# Recognition of a RadC-like JAB domain-containing protein by a nanobody

A tryptophan, the only one in the target sequence, sat on a helix among isoleucines, lysines and tyrosines. That helix, with neighboring helices and a proline-containing tail, formed the site addressed by a designed nanobody (VHH) on a RadC-like JAB domain-containing protein from unclassified Candidatus Epulonipiscium.

Target sequence, possibly one domain of the protein: MEKKIVMALNSADKKIFFEPQFDDMPSGLKEELKAGIIKLTDQVKGIIVVSFNENGNLIIEHQDAFPDEINVDYVINEFLNSKTQLLKSLKIWYLIYKTKEGKLAREALLKPNRPVR

Starting nanobody: QVQLVESGGGSVQAGGSLRLSCAASGSISDFDSIGWYRQAPGKQRELVAAIFNRIPPLYADFVKGRFTISRDNAKNTVYLQMNSLKPEDTAVYYCKAELSATWNSDTKISYWGQGTQVTVSS

The two are predicted to dock like this:
């Protein structure tokens, strides 16, 4: 399974490329995501690329980062952890509507389990 | 620990309506999803409908617009309004609530109710 790019943003001009196949993202989620990534450019310079991985987790990558890569990764991780409810909603949406294995992904999210342990 | 209690089951004639309730002992907004499942004798448990915090509800194809899932956060209750009931809707209906600890965890915690019987006679 390959990651799928959702959006890219250049911190210099703050232009957003949003991938057309994700235009049907619920507008409240889409606008919160865009606003968050724009604000991230206060601390992360260069090109920021946002993707879903095969498990539906959002990944933020940066290009042209300065030599201190550890500080950038920390800032990105703190940003992601601050958006827990947004990321959970995006993950559920992605797995239901945007994967070829939508039936299997739905079964993973909603599959009946044995009674609570 | 969260407990889920279903109610509202019973017997109705075909074409009738029932409203199922799933009352939670804690806040339902803490869950990633809450859903209704059903199991008829000799069959596997199957999804009926699921509700989420920020995306539209999901319905199984066999629902065909007859059922509506909804929530009342103040009462910590999820509802399944079932209209135009058919004999093939006869089953035990279970409520399931599910969450993960973090946004990037594959591990989920699920809670199930004990079920409520729905019987639809022709």
């Amino acid at each position: 399974m390959e990651k799928k790019i959702v959006m890219a943003l250049n911190s210099a001009d703050k232009k957003i490329f949003f991938e057309p196949q994700f235009d049907d993202m619920p507008s409240g989620l889409k606008e919160e995501l865009k606003a968050g990534i724009i604000k991230l450019t206060d601390q992360v310079k260069g090109i920021i690329v946002v993707s879903f991985n095969e498990n539906g987790n959002l990944i933020i990558e940066h290009q042209d980062a300065f030599p201190d890569e550890i500080n950038v990764d920390y800032v990105i991780n703190e940003f992601l952890n601050s958006k827990t409810q947004l990321l959970k909603s995006l993950k559920i949406w992605y797995l239901i509507y945007k994967t070829k294995e939508g039936k299997l992904a739905r079964e993973a999210l909603l599959k009946p389990n044995r009674p609570v342990r | 620990q969260v407990q889920l209690v279903e109610s509202g089951g019973g017997s109705v004639q075909a074409g009738g309506s029932l409203r199922l309730s799933c009352a939670a002992s804690g806040s339902i907004s803490d869950f990633d999803s809450i859903g209704w499942y059903r199991q008829a004798p000799g069959k596997q448990r199957e999804l009926v409908a699921a509700i989420f915090n920020r995306i539209p509800p999901l319905y199984a194809d066999f629902v065909k617009g007859r059922f509506t899932i909804s929530r009342d956060n103040a009462k910590n209750t999820v509802y399944l309004q079932m209209n135009s009931l058919k004999p093939e809707d006869t089953a035990v209906y279970y409520c399931k609530a599910e969450l993960s600890a973090t946004w990037n965890s594959d591990t989920k915690i699920s809670y199930w109710g004990q079920g409520t019987q729905v019987t639809v006679s022709s």

All structures and binding outcomes described here came from computation, and none was measured. Residues are numbered sequentially along each chain, without an antibody numbering scheme. Each variant was made by substitution in the current lead, the best nanobody up to that point.

## 1. Arg54 to Gly

The binder's Arg54, in CDR2, lay against target Leu29 and formed a salt bridge with target Glu32. With glycine in its place, predicted affinity fell, and the starting design remained the lead. Gly54 only grazed target Pro26 and Leu29, so the loss of both the charge pair and the nonpolar contact was the likely cause.

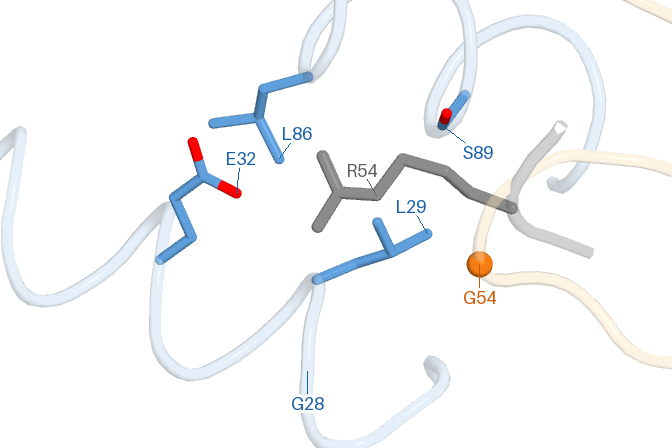
Arg54 to Gly, with the old side chain in gray, the new residue in orange, and target residues including Leu29 and Glu32 in blue. Only one of the repeated predictions is pictured each time, with dashes for its possible hydrogen bonds; the text counts only contacts that most of the models share.

## 2. Asn104 to Asp

In CDR3, Asn104 made only glancing contact with target Asn57 and Lys91. Its substitution by aspartate was predicted to be neutral and was not kept. Asp104 touched the same residues just as lightly, which suggested that the new charge was poorly placed to pair with the lysine.

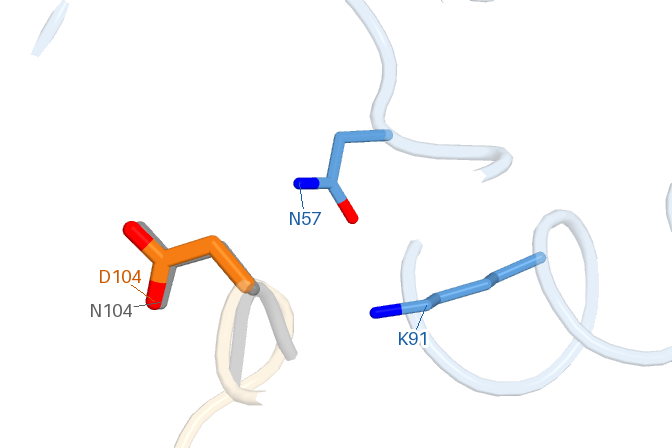
Asn104 to Asp, beside target Asn57 and Lys91.

## 3. Glu98 to Asp

Glu98, a CDR3 residue that brushed target Asn113, was shortened to aspartate. Predicted affinity hardly moved, and the lead stood. Asp98 brushed target Leu109 instead, while binder Leu58 gained contact with target Ile96. Neither acid appeared to contribute much here.

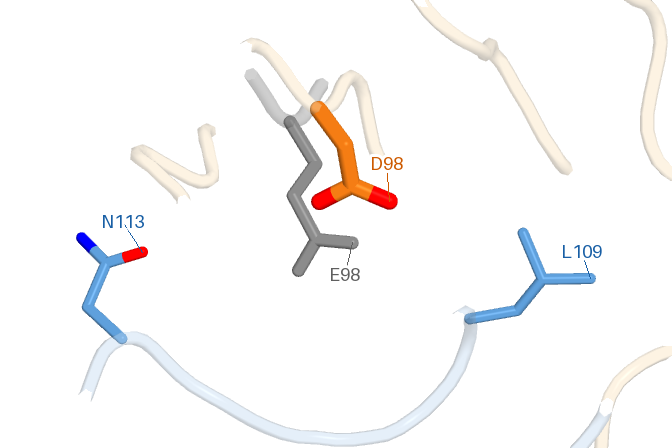
Glu98 to Asp, with target Leu109 and Asn113.

## 4. Arg54 to Ser

Serine replaced Arg54, the binder's partner for target Leu29 and Glu32. The modelled interaction became much weaker, and arginine was retained. Ser54 still rested on Leu29 but formed no salt bridge, pointing to the charge pair as the important loss. The contacts did not explain why serine fared worse than glycine.

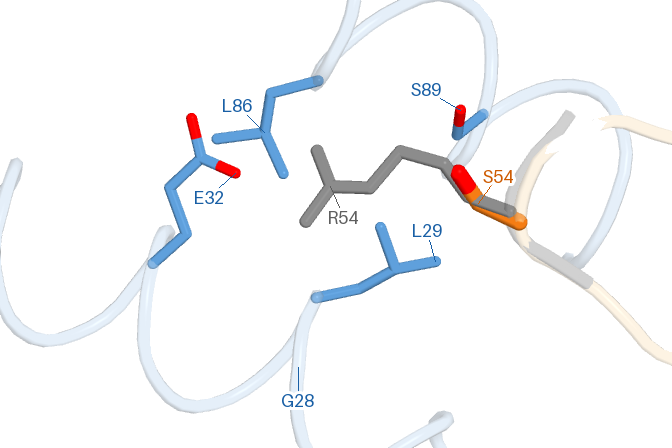
Arg54 to Ser, near target Leu29, Glu32 and Ser89.

## 5. Thr102 to Ser

Thr102 of CDR3, in marginal contact with target Lys88, lost a methyl group to become serine. The modelled interface improved, and this variant became the current lead. Ser102 was equally peripheral, but binder Arg54 gained a hydrogen bond to the backbone of target Gly28. The benefit may have been indirect, since the local contacts offered no explanation.

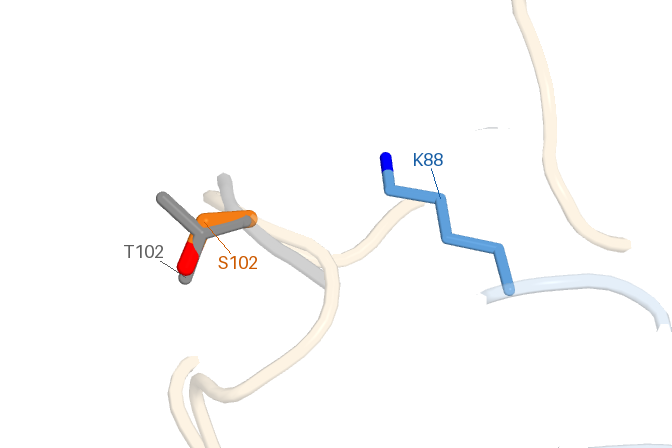
Thr102 to Ser, next to target Lys88.

## 6. Ser100 to Tyr

Ser100 in CDR3, which made a backbone hydrogen bond to target Lys88, was enlarged to tyrosine. Predicted affinity stayed about level, so the lead kept serine. Tyr100 preserved the bond and laid its ring against target Lys91 and Ile92, and binder Asp32 also reached Ile92. The extra packing brought no evident advantage in this background.

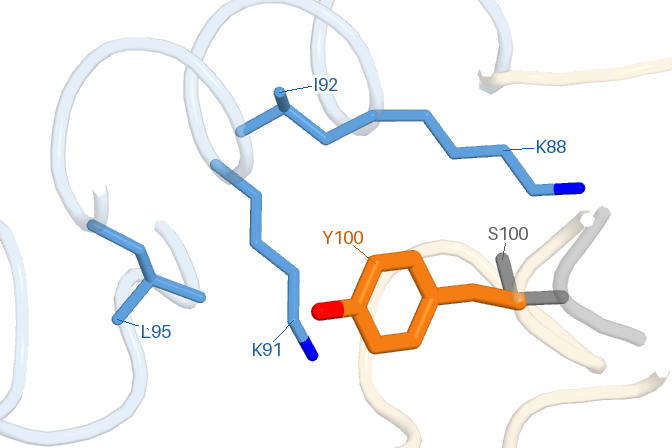
Ser100 to Tyr, with target Lys88, Lys91, Ile92 and Leu95.

## 7. Ala50 to Met, Phe52 to Val, Trp103 to Leu and Asp106 to Glu

In CDR2, methionine replaced Ala50, which touched target Leu110, and valine replaced Phe52, which covered target Ile92 and Ile96. In CDR3, leucine replaced Trp103, which lay against target Leu80, Thr84 and Leu87 and hydrogen-bonded to Asn81, while glutamate replaced Asp106, a loose neighbor of target Lys91. The modelled interface deteriorated sharply, and the set was discarded.

The nanobody shifted on the target. Met50, Leu103 and Glu106 found no stable partners, and Val52 merely skimmed the two isoleucines. Losing two aromatic side chains was a plausible cause, although no single substitution could be blamed.

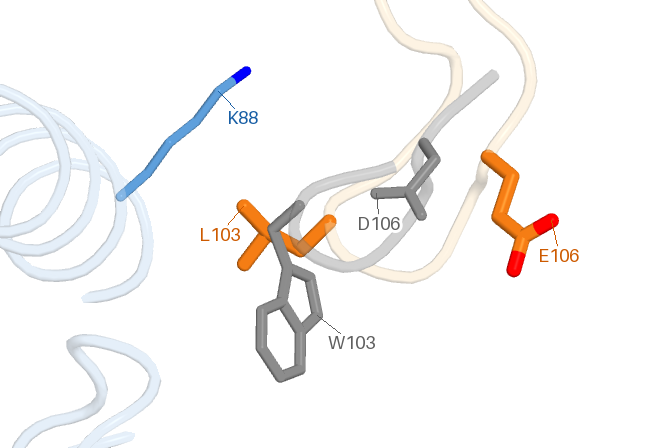
Trp103 to Leu and Asp106 to Glu, with target Lys88 and the old binder superimposed on the new pose.

## 8. Ile55 to Val

The CDR2 residue Ile55, seated against target Ile92 and Trp93, was trimmed to valine. Predicted affinity rose, making this variant the current lead. Val55 kept Trp93 and exchanged Ile92 for target Ser89 and Tyr97. Binder Pro56 also met Tyr97, although the bond from binder Arg54 to target Gly28 disappeared. The smaller side chain probably let the loop settle closer to the target's aromatic residues.

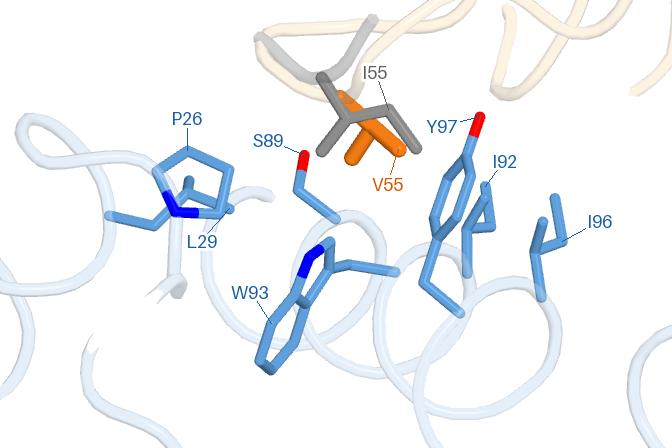
Ile55 to Val, among target Ser89, Ile92, Trp93 and Tyr97.

## 9. Glu98 to Val, Ser100 to Tyr, Thr107 to Glu and Lys108 to Pro

CDR3 received valine at 98, tyrosine at 100, glutamate at 107 and proline at 108. Of the outgoing residues, only Ser100 had a steady contact, its backbone hydrogen bond to target Lys88. The combination was predicted to be beneficial, and all four substitutions passed into the current lead.

Val98 met target Leu109, and Tyr100 added target Lys91 and Ile92 to the backbone bond. Pro108 rested on target Ala108, which Glu107 only grazed. Binder Trp103 and Asn104 gained backbone hydrogen bonds to target Lys91 and Asn57, respectively, and framework Arg45 reached target Arg114, while some packing elsewhere was lost. A broader nonpolar face on CDR3 probably suited these helices, but the credit belonged to the group.

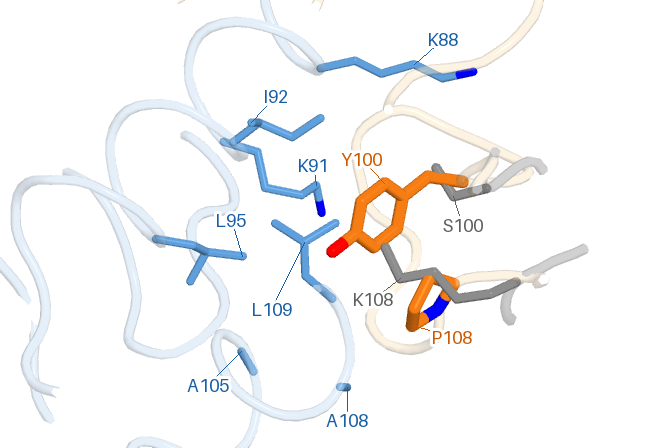
Ser100 to Tyr and Lys108 to Pro, with target Lys91, Ile92, Ala108 and Leu109.

## 10. Val55 to Leu

Leucine took the place of Val55, which touched target Ser89, Trp93 and Tyr97. The modelled interaction got weaker, and valine stayed. Leu55 contacted target Ile92 and Trp93, as isoleucine had, and binder Asn53 and Pro56 lost their respective backbone hydrogen bonds to target Ser89 and Tyr97. Both larger side chains thus seemed to hold the loop in a less favorable position.

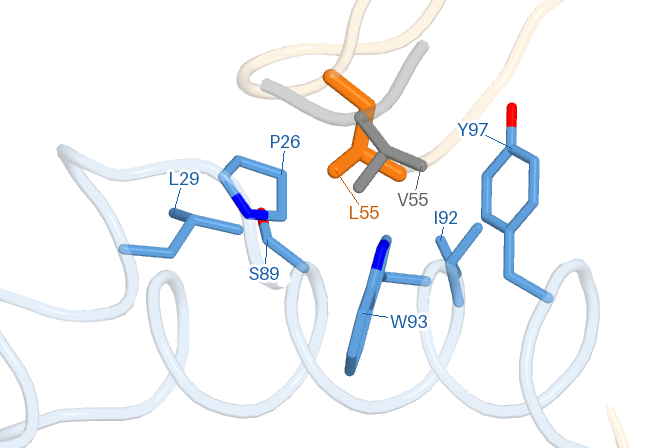
Val55 to Leu, among target Ser89, Ile92, Trp93 and Tyr97.

## 11. Arg54 to Leu, Lys96 to Gly, Leu99 to Tyr and Glu107 to Trp

Leucine replaced Arg54 beside target Leu29 and Glu32, and glycine replaced Lys96, a CDR3 residue hydrogen-bonded to the backbone of target Leu109 and Lys111. Leu99 and Glu107, which lightly touched target Lys88 and Ala108, became tyrosine and tryptophan, respectively. Predicted affinity fell steeply, leaving the lead unchanged.

Leu54 lay against target Leu29 and Ser89, and Trp107 against target Arg114, but Gly96 and Tyr99 had no lasting contacts. Framework Tyr37 and Arg45 both let go of target Pro112. The new packing apparently could not offset losses at the salt bridge and along the target's tail, though their separate costs were unresolved.

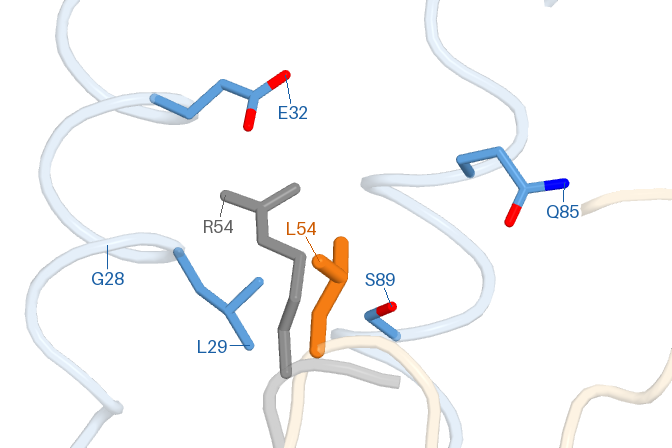
Arg54 to Leu, near target Leu29, Glu32 and Ser89.

## 12. Arg54 to Leu, Val55 to Ile, Val98 to Glu and Tyr100 to Ser

Leucine replaced the salt-bridging Arg54, while positions 55, 98 and 100 reverted to isoleucine, glutamate and serine. Val55 had touched target Ser89, Trp93 and Tyr97, Val98 target Leu109, and the Tyr100 ring target Lys91 and Ile92. Together the substitutions were predicted to be strongly deleterious, and none was adopted.

In an altered pose, Leu54 and Ile55 both found packing around target Leu29, but the salt bridge was gone, Glu98 had no steady partner, and Ser100 kept only its backbone bond. Losses in both loops may have contributed.

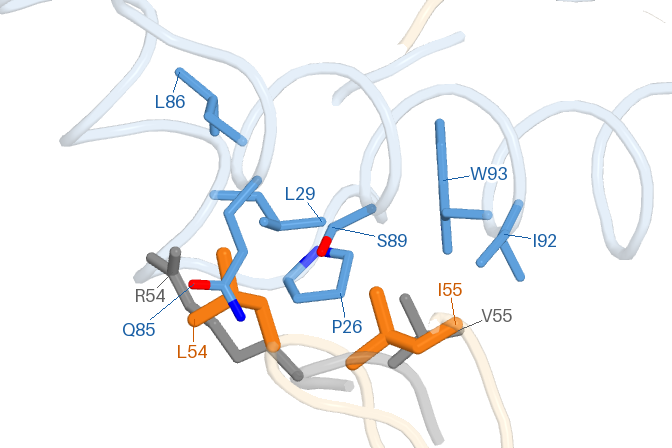
Arg54 to Leu and Val55 to Ile, with target Leu29, Gln85, Ser89, Ile92 and Trp93.

## 13. Glu107 to Val

Glu107, which scarcely reached target Ala108, was changed to valine. The modelled interaction was about as strong as before, and the lead kept glutamate. Val107 made no consistent contact, suggesting that the charge at this peripheral position mattered little.

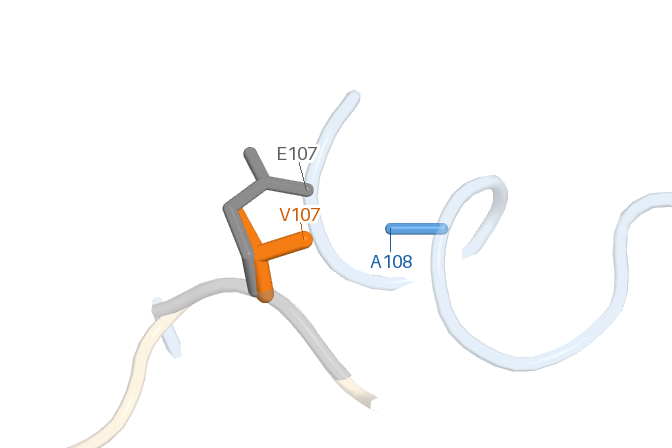
Glu107 to Val, beside target Ala108.

## 14. Tyr100 to Ser

Tyr100, with its ring on target Lys91 and Ile92 and its backbone bonded to target Lys88, was returned to serine on its own. The modelled interface deteriorated markedly, so tyrosine remained. The backbone bond survived, but the ring contacts vanished, the nanobody moved, and framework Arg45 lost target Pro112 and Arg114.

The opposite exchange had been neutral in variant 6. The ring's value therefore seemed to depend on the substitutions acquired since, perhaps because it supported the pose they favored.

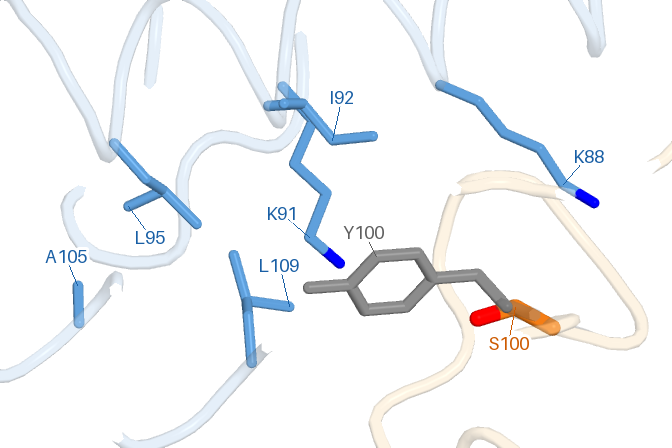
Tyr100 to Ser, with target Lys88, Lys91, Ile92 and Leu109.

## 15. Arg54 to Tyr

Tyrosine was substituted for Arg54, which spanned target Leu29 and Glu32. Predicted affinity dropped, and the lead was retained. Tyr54 preserved the Leu29 contact without the salt bridge. As with serine, packing alone seemed a poor replacement for a positive charge facing the glutamate.

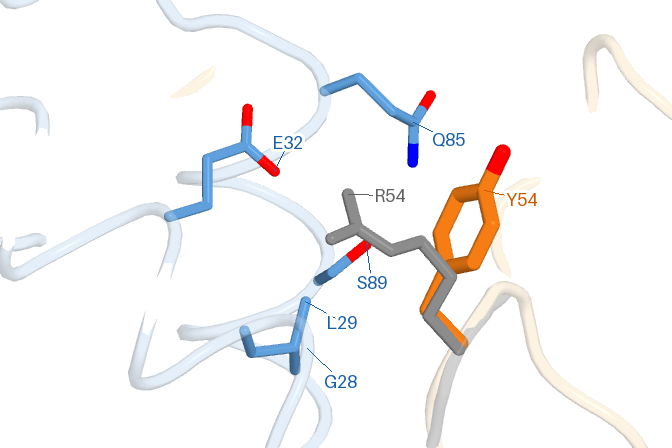
Arg54 to Tyr, near target Leu29, Glu32 and Gln85.

## 16. Phe52 to Val

Phe52, whose ring lay across target Ile92 and Ile96, was reduced to valine. The result was a far weaker modelled interaction, and phenylalanine was kept. Val52 reached only Ile92, and framework Tyr37 and Arg45 lost their hold on target Pro112. The broad ring probably both covered the isoleucines and helped orient the framework toward the target's tail.

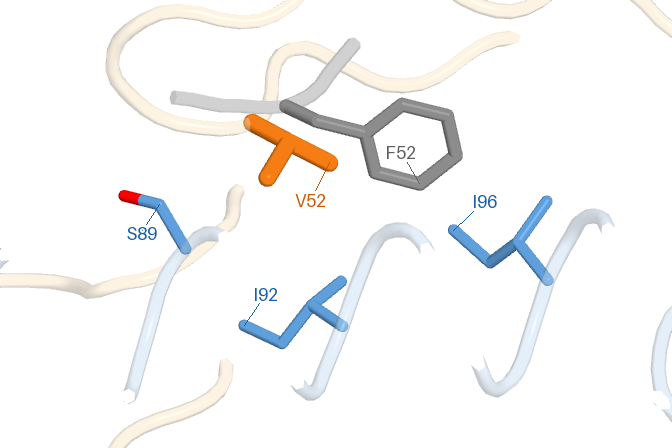
Phe52 to Val, against target Ser89, Ile92 and Ile96.

## 17. Trp103 to Phe

Phenylalanine replaced Trp103, which rested on target Leu80 and Leu87, hydrogen-bonded to Asn81 and made a backbone bond to Lys91. The substitution was predicted to be neutral and was not carried forward. Phe103 lost both bonds but nestled against target Leu80, Asn81, Thr84 and Leu87, suggesting that aromatic packing was sufficient here.

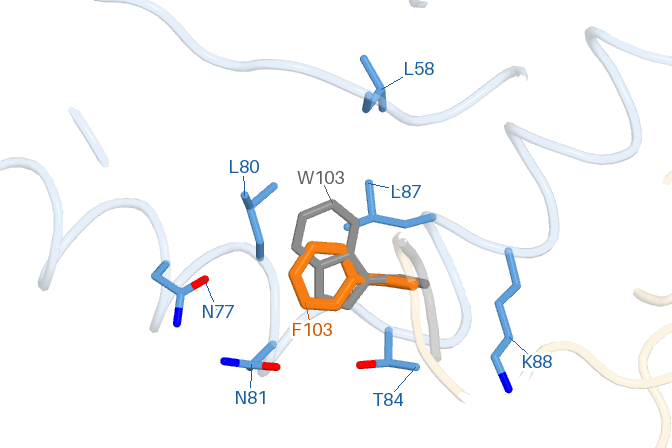
Trp103 to Phe, among target Leu80, Asn81, Thr84 and Leu87.

## The final design

Variant 9 was the best design overall, with a predicted affinity far above that of the starting nanobody and a confidently modelled interface. It carried Ile55 to Val, Glu98 to Val, Ser100 to Tyr, Thr102 to Ser, Thr107 to Glu and Lys108 to Pro.

Final nanobody: QVQLVESGGGSVQAGGSLRLSCAASGSISDFDSIGWYRQAPGKQRELVAAIFNRVPPLYADFVKGRFTISRDNAKNTVYLQMNSLKPEDTAVYYCKAVLYASWNSDEPISYWGQGTQVTVSS

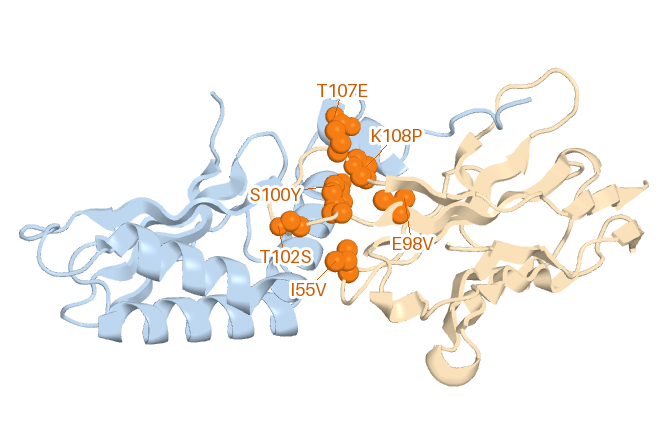
The final complex, with the target in pale blue, the binder in pale orange, and side chains that differ from the start as orange spheres.

## What the predictions favored against this target

In CDR2, the predictions favored a large aromatic residue at 52 across target Ile92 and Ile96, arginine at 54 opposite target Glu32, and a compact valine at 55 beside target Trp93 and Tyr97.

In CDR3, they favored tyrosine at 100 against target Lys91 and Ile92, in a design where Val98 and Pro108 also offered nonpolar surfaces to target Leu109 and Ala108. Serine was preferred to threonine at 102, tryptophan and phenylalanine served about equally at 103, and positions 104 and 107 tolerated the single substitutions tried. Binder Tyr37, Arg45 and Lys96 held the target's tail region in the model, although none was tested alone.

The changes to avoid, according to the predictions, were removing the positive charge at 54, enlarging the valine at 55, and replacing the ring at 52 or 100 with a small side chain.